# A nanobody against the tryptophan synthase alpha chain

Target, the tryptophan synthase alpha chain from Ignavibacteriota: MSYISNYIDTLNKNNRKALSIFLTAGFPNKTNFVDLAKSVLDSGADMIELGIPFSDPLADGPIIQATSKLALDAGVTSKDVLGYAEQISEHSNKPIVLMGYANPIKKYGIENFLRDAANAGAKGLIVPDVPLEEYDSFFNNEIVSQSERSQGLDVILLTTPTSSEERIKQIDKKSSGFVYCVSITGTTGVKDSFDDSTTDNLKRTYSLIQKNKMLIGFGISKPEDVKRFAPFCDGVIVGSRVMKSLLNGEERKETLKIIEQLSEACEL

Starting nanobody: EVQLVESGGGLVQAGGSLRLFCAASGFTVSDDFIAWLRQAPGKRREWVALISIGGTTYYADSVKDRFTISRDNAKNTVSLQMNSLKPEDTAIYFCARLDDDEPPLWGQGTQVTVSS

The site includes the target's helical residues from Pro62 to Asp73 and from Arg241 to Asn248, along with nearby loops. Numbering is sequential along each chain, not by an antibody scheme. All structures and all shifts in binding here are computed, and none has been checked by experiment.

Each step mutates the nanobody and compares it with the running best, initially the starting sequence.

## The CDR2 face and Asp100

Q: Tyr58 in CDR2 lies against target Leu70 and Leu247 and hydrogen-bonds to the Leu247 backbone. What does p.Tyr58Glu do?

A: It is predicted to be harmful, and no reliable binding mode emerges. A charged carboxylate probably suits these leucines poorly.

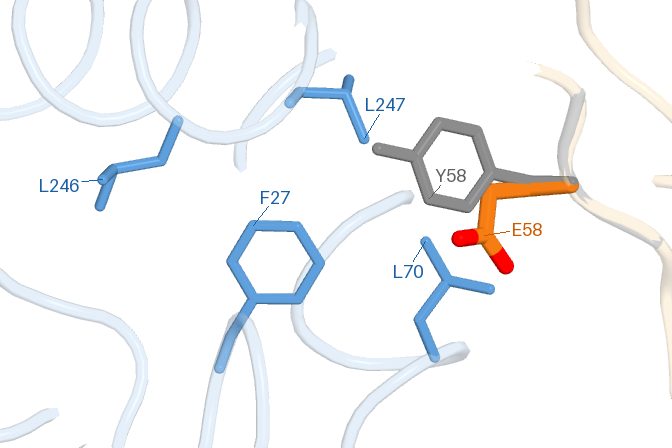
p.Tyr58Glu laid onto the earlier pose, with the old side chain gray, the new one orange, and target Phe27, Leu70, Leu246 and Leu247 blue. Dashes in these pictures mark polar contacts in a single prediction; only those that persist from model to model count as bonds in the text.

Q: Neighbouring Tyr59 only grazes target Leu70 and Asp73. How does p.Tyr59Thr fare?

A: It is predicted to be harmless, but is not kept. Threonine makes no lasting contact, and the ring apparently contributed little.

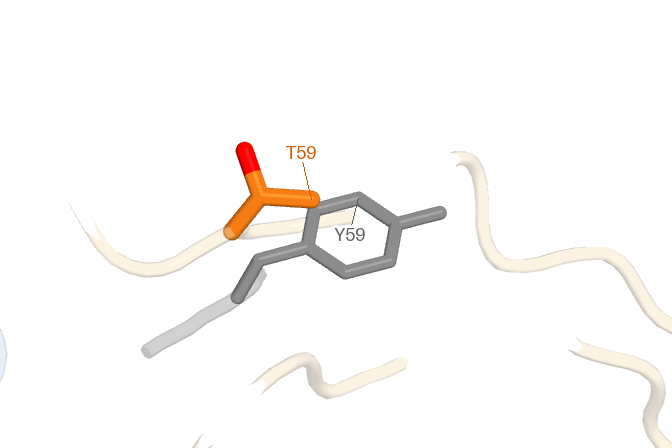
p.Tyr59Thr, with no target residue near enough to draw.

Q: Asp100 in CDR3 rests against target Gly61, Ile63 and Ser240, hydrogen-bonding to Ser240 and the Ile63 backbone. What follows from p.Asp100Leu?

A: The modelled interaction gets weaker and the pose becomes uncertain. Leucine is similar in shape, but its side chain cannot accept hydrogen bonds, a likely cause.

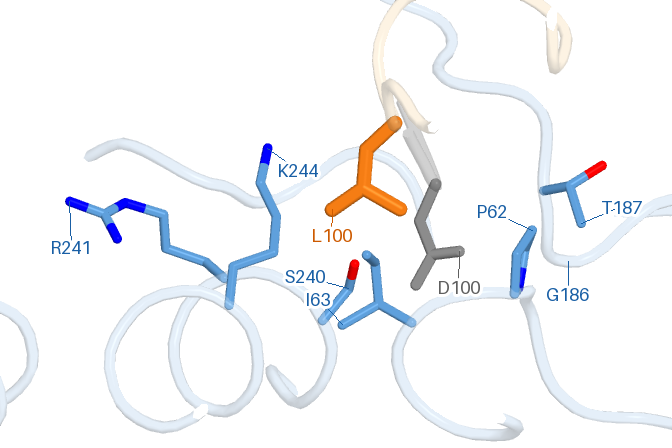
p.Asp100Leu laid onto the earlier pose, with target Ile63, Ser240 and Lys244.

Q: Ser52 in CDR2 touches and hydrogen-bonds to target Asn248. What happens with p.Ser52Glu?

A: The predicted effect is negative, with no dependable placement. Glutamate can hydrogen-bond, but may be too long for this spot.

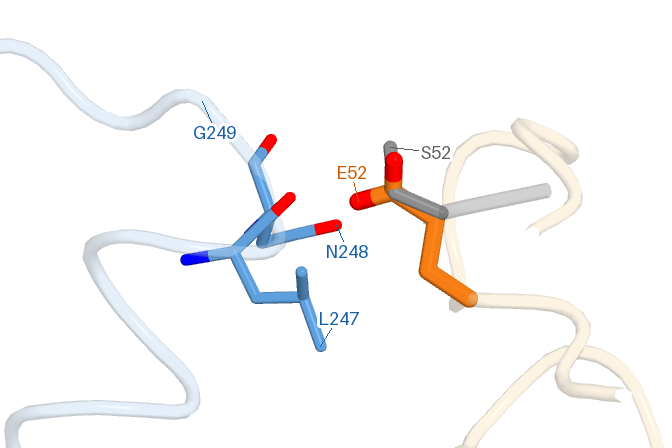
p.Ser52Glu with target Leu247, Asn248 and Gly249.

Q: What if p.Ser52Ile replaces that same partner of target Asn248 with a hydrophobic residue?

A: It comes out behind in the prediction, again without a clear pose. Both replacements are larger than serine, suggesting limited room.

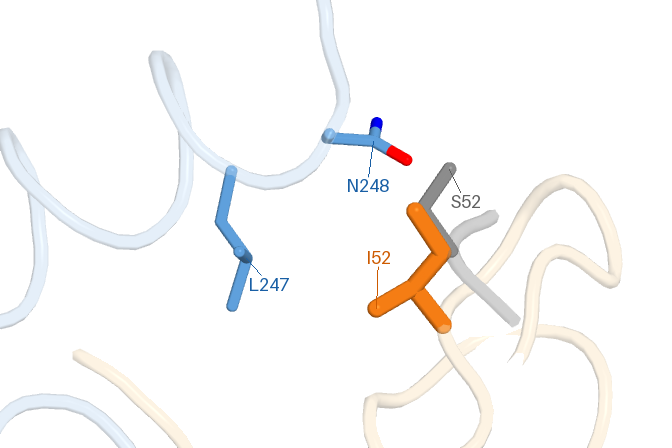
p.Ser52Ile with target Leu247 and Asn248.

Q: p.Asp100Gly removes the side chain beside target Ile63 and Ser240. What is the effect?

A: The mutation is predicted to be harmful, and the docking is unresolved. Glycine adds no bulk, so losing the carboxylate may matter more than crowding.

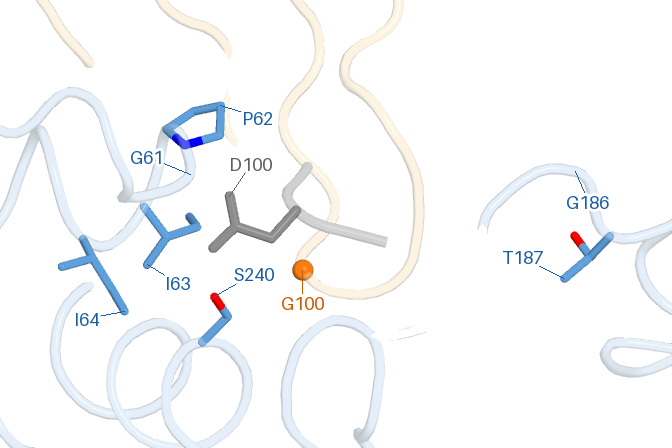
p.Asp100Gly with target Gly61, Ile63 and Ser240.

Q: p.Tyr58Thr trades the ring on target Leu70 and Leu247 for a short side chain with a hydroxyl. How does it compare?

A: The modelled interaction weakens, leaving no trustworthy pose. Threonine probably can neither cover the leucines nor reach the target backbone.

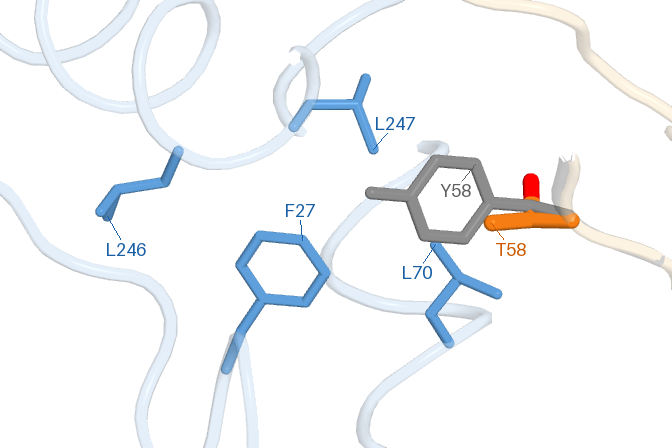
p.Tyr58Thr laid onto the earlier pose, with target Leu70 and Leu247.

## The CDRs around target Ile63 and Asn248

Q: Phe33 in CDR1 sits against target Ile63, Lys244, Leu247 and Asn248. What does p.Phe33Leu change?

A: The prediction is about level, so phenylalanine stays. Leucine keeps these partners except Leu247, and the pose shifts. Binder Ser52 and Gly54 lose hydrogen bonds to target Asn248, and binder Asp100 loses its bond to target Ile63. New packing, including binder Trp47 on target Ala66, may compensate.

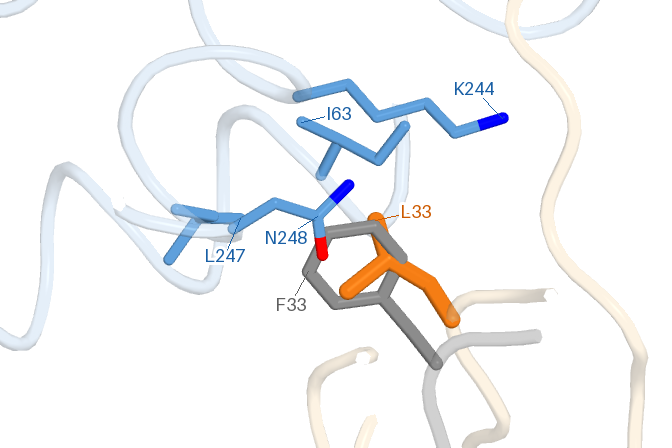
p.Phe33Leu with target Ile63, Lys244, Leu247 and Asn248.

Q: p.Asp100Thr puts a hydroxyl where aspartate bonds to target Ser240 and Ile63. What results?

A: The predicted effect is negative, and the nanobody cannot be placed with confidence. The starting pose seems to need aspartate's charge or geometry, beyond polarity alone.

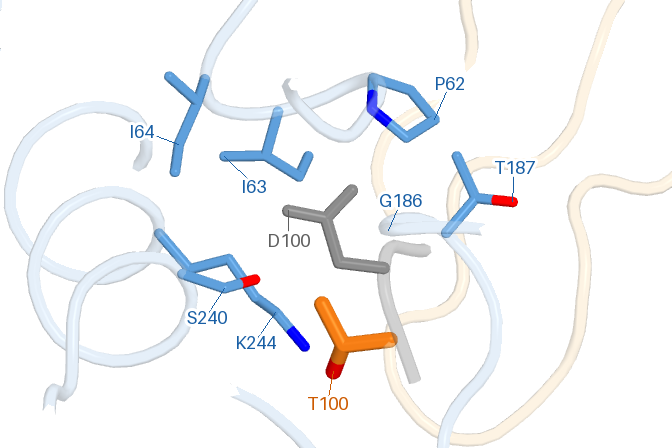
p.Asp100Thr laid onto the earlier pose, with target Ile63, Ser240 and Lys244.

Q: p.Tyr58Leu offers target Leu70 and Leu247 an aliphatic partner in place of the ring. How does it do?

A: It falls behind in the prediction, with no settled pose. Together, the substitutions here suggest that tyrosine's combination of broad ring and far-reaching hydroxyl matters.

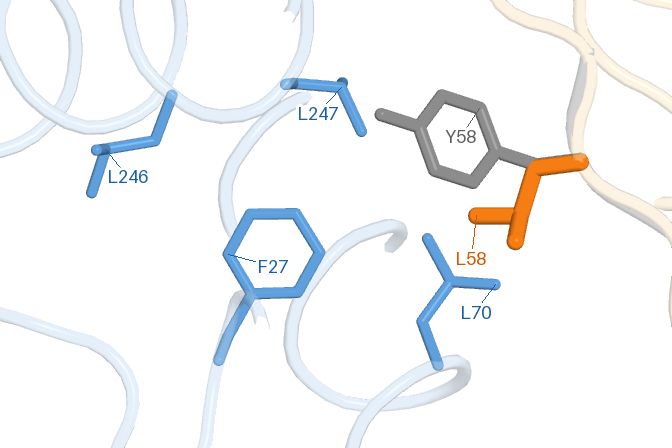
p.Tyr58Leu laid onto the earlier pose, with target Leu70 and Leu247.

Q: Thr56 in CDR2 just brushes target Asn248. What comes of p.Thr56Arg?

A: It is predicted to be helpful and becomes the running best. Arginine lies along target Asn248 and Gly249 and hydrogen-bonds to the Asn248 backbone, so its reach probably explains the gain. As the pose shifts, binder Arg44, Trp47 and Leu98 gain packing on target Leu58, Ala66 and Ile63, respectively. Binder Asp100 lets go of target Ile63.

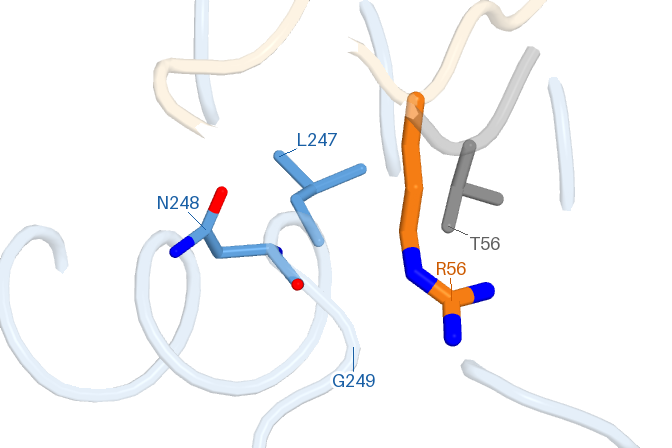
p.Thr56Arg with target Leu247, Asn248 and Gly249.

## CDR3, CDR1 and the target's loops

Q: Pro104 in CDR3 presses against target Pro62. With Arg56 in place, what does p.Pro104Ala do?

A: The modelled interaction gets much stronger, making this the running best. Alanine only skims target Gly189, Val190 and Lys191, which hardly explains the gain. However, the pose shifts, and binder Ala35, Trp47 and Leu50 close onto target Pro62. Removing the rigid proline may let the target settle against this hydrophobic surface, outweighing losses such as the salt bridge from binder Asp100 to target Lys244.

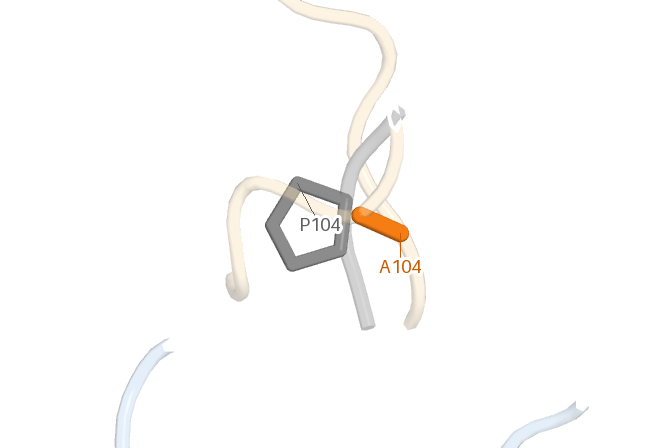
p.Pro104Ala, with the old binder laid onto the new pose and no target residue near enough to draw.

Q: Asp101 in CDR3 now hydrogen-bonds to the backbone of target Gly61, Ile63 and Ile64 and also touches Pro62 and Ser240. What about p.Asp101Ser?

A: It is predicted to be harmful. The pose moves, serine bonds to target Ser221 and Asp225 instead, and binder Asp100 loses its bond to target Ser240. Aspartate probably caps the start of the target's helix, where free backbone NH groups favor a negative charge.

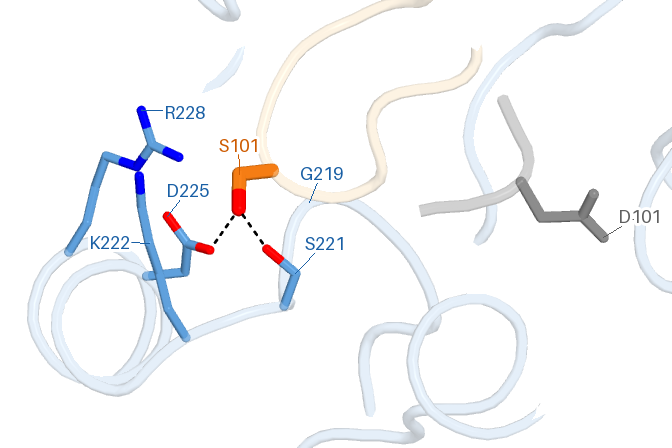
p.Asp101Ser, with the old binder laid onto the new pose, and target Ser221 and Asp225.

Q: Asp32 in CDR1 forms a salt bridge with target Lys244. How does p.Asp32Tyr fare?

A: The predicted effect is neutral, and aspartate is retained. Tyrosine finds no stable partner, while binder Glu102 gains a hydrogen bond to target Ser183. The salt bridge may be dispensable, or its loss may be offset.

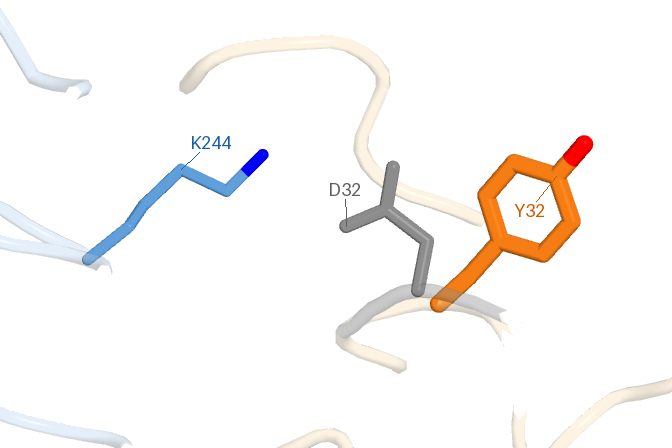
p.Asp32Tyr with target Lys244.

Q: In the running best, Asp100 hydrogen-bonds to target Ser240. What does p.Asp100Leu do in this background?

A: This time it is predicted to be harmless, though it is not adopted. Leucine nestles against target Gly219, Ser221 and Arg241, and binder Lys64 gains a salt bridge with target Asp73. Binder Asp101 now holds the target's Ile63 backbone, which plausibly makes Asp100 easier to replace.

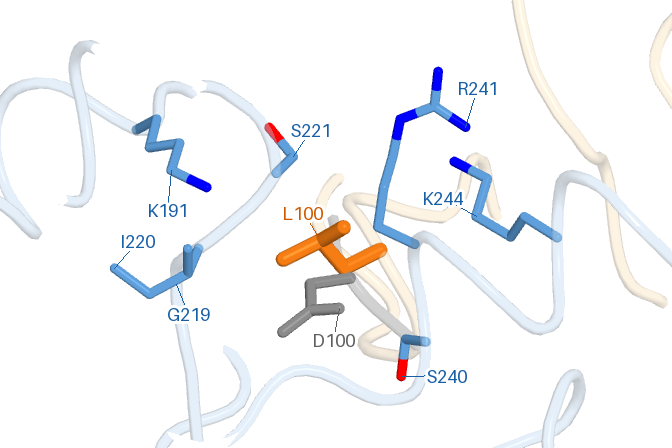
p.Asp100Leu with target Gly219, Ser221, Ser240 and Arg241.

Q: Ala104 lightly touches target Gly189, Val190 and Lys191. What is the effect of p.Ala104Thr?

A: The modelled interaction is essentially unchanged, and alanine remains. Threonine makes only glancing contact with target Thr187, Gly189 and Val190. The earlier gain thus seems due to removing proline more than to adding alanine.

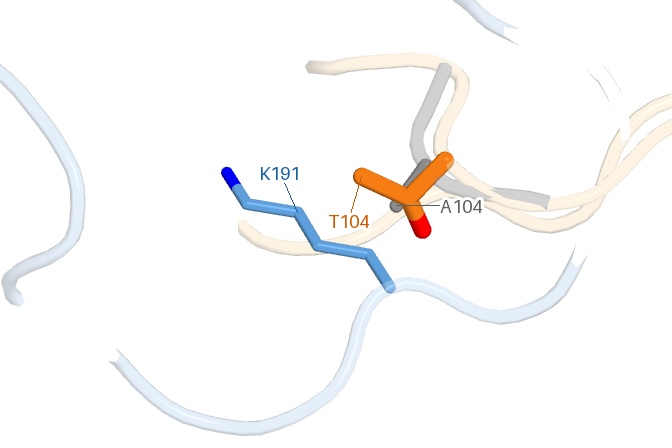
p.Ala104Thr with target Lys191.

Q: Pro103 in CDR3 has only marginal contact with target Gly186. What follows from p.Pro103Leu?

A: It comes out behind in the prediction. Leucine reaches target Lys191 and Phe194, but binder Ala35 and Leu50 lose target Pro62, and binder Tyr58 loses target Ala66. This proline may shape the loop in a way that preserves the central packing.

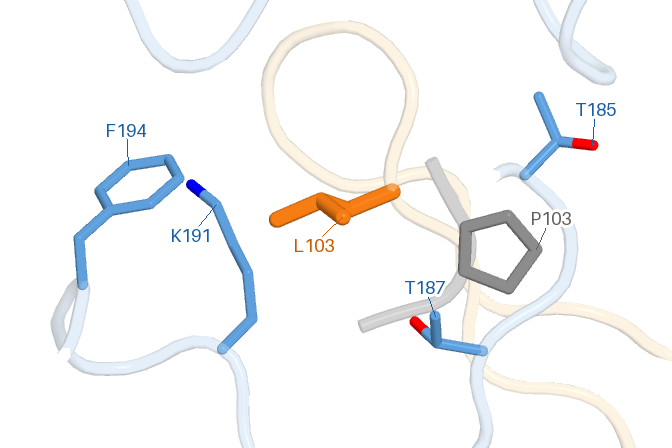
p.Pro103Leu with target Thr185, Thr187, Lys191 and Phe194.

## The whole interface

The best design carries p.Thr56Arg and p.Pro104Ala. It comes out far ahead of the start in the prediction, with a confidently modelled interface.

Final nanobody: EVQLVESGGGLVQAGGSLRLFCAASGFTVSDDFIAWLRQAPGKRREWVALISIGGRTYYADSVKDRFTISRDNAKNTVSLQMNSLKPEDTAIYFCARLDDDEPALWGQGTQVTVSS

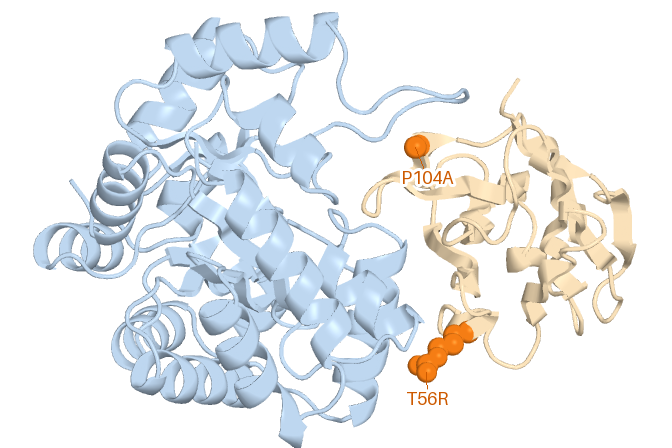
The final complex, target pale blue and binder pale orange, with the side chains that differ from the start as orange spheres.

Around target Pro62 and Ile63, the predictions favor a hydrophobic cradle of binder Ala35, Trp47, Leu50 and Leu98, with Asp101 capping the helix. They favor a residue such as alanine or threonine over proline at binder position 104, but proline over leucine at 103.

Around target Leu247 and Asn248, they favor tyrosine at binder position 58, a small serine at 52, a long arginine at 56, and phenylalanine or leucine at 33. Binder positions 32 and 59 appear tolerant, while 100 accepts leucine only in the later pose.

The changes to avoid, by these predictions, are enlarging binder Ser52, removing the Tyr58 ring or the Asp101 carboxylate, and gaining contacts at the edge at the cost of packing on target Pro62.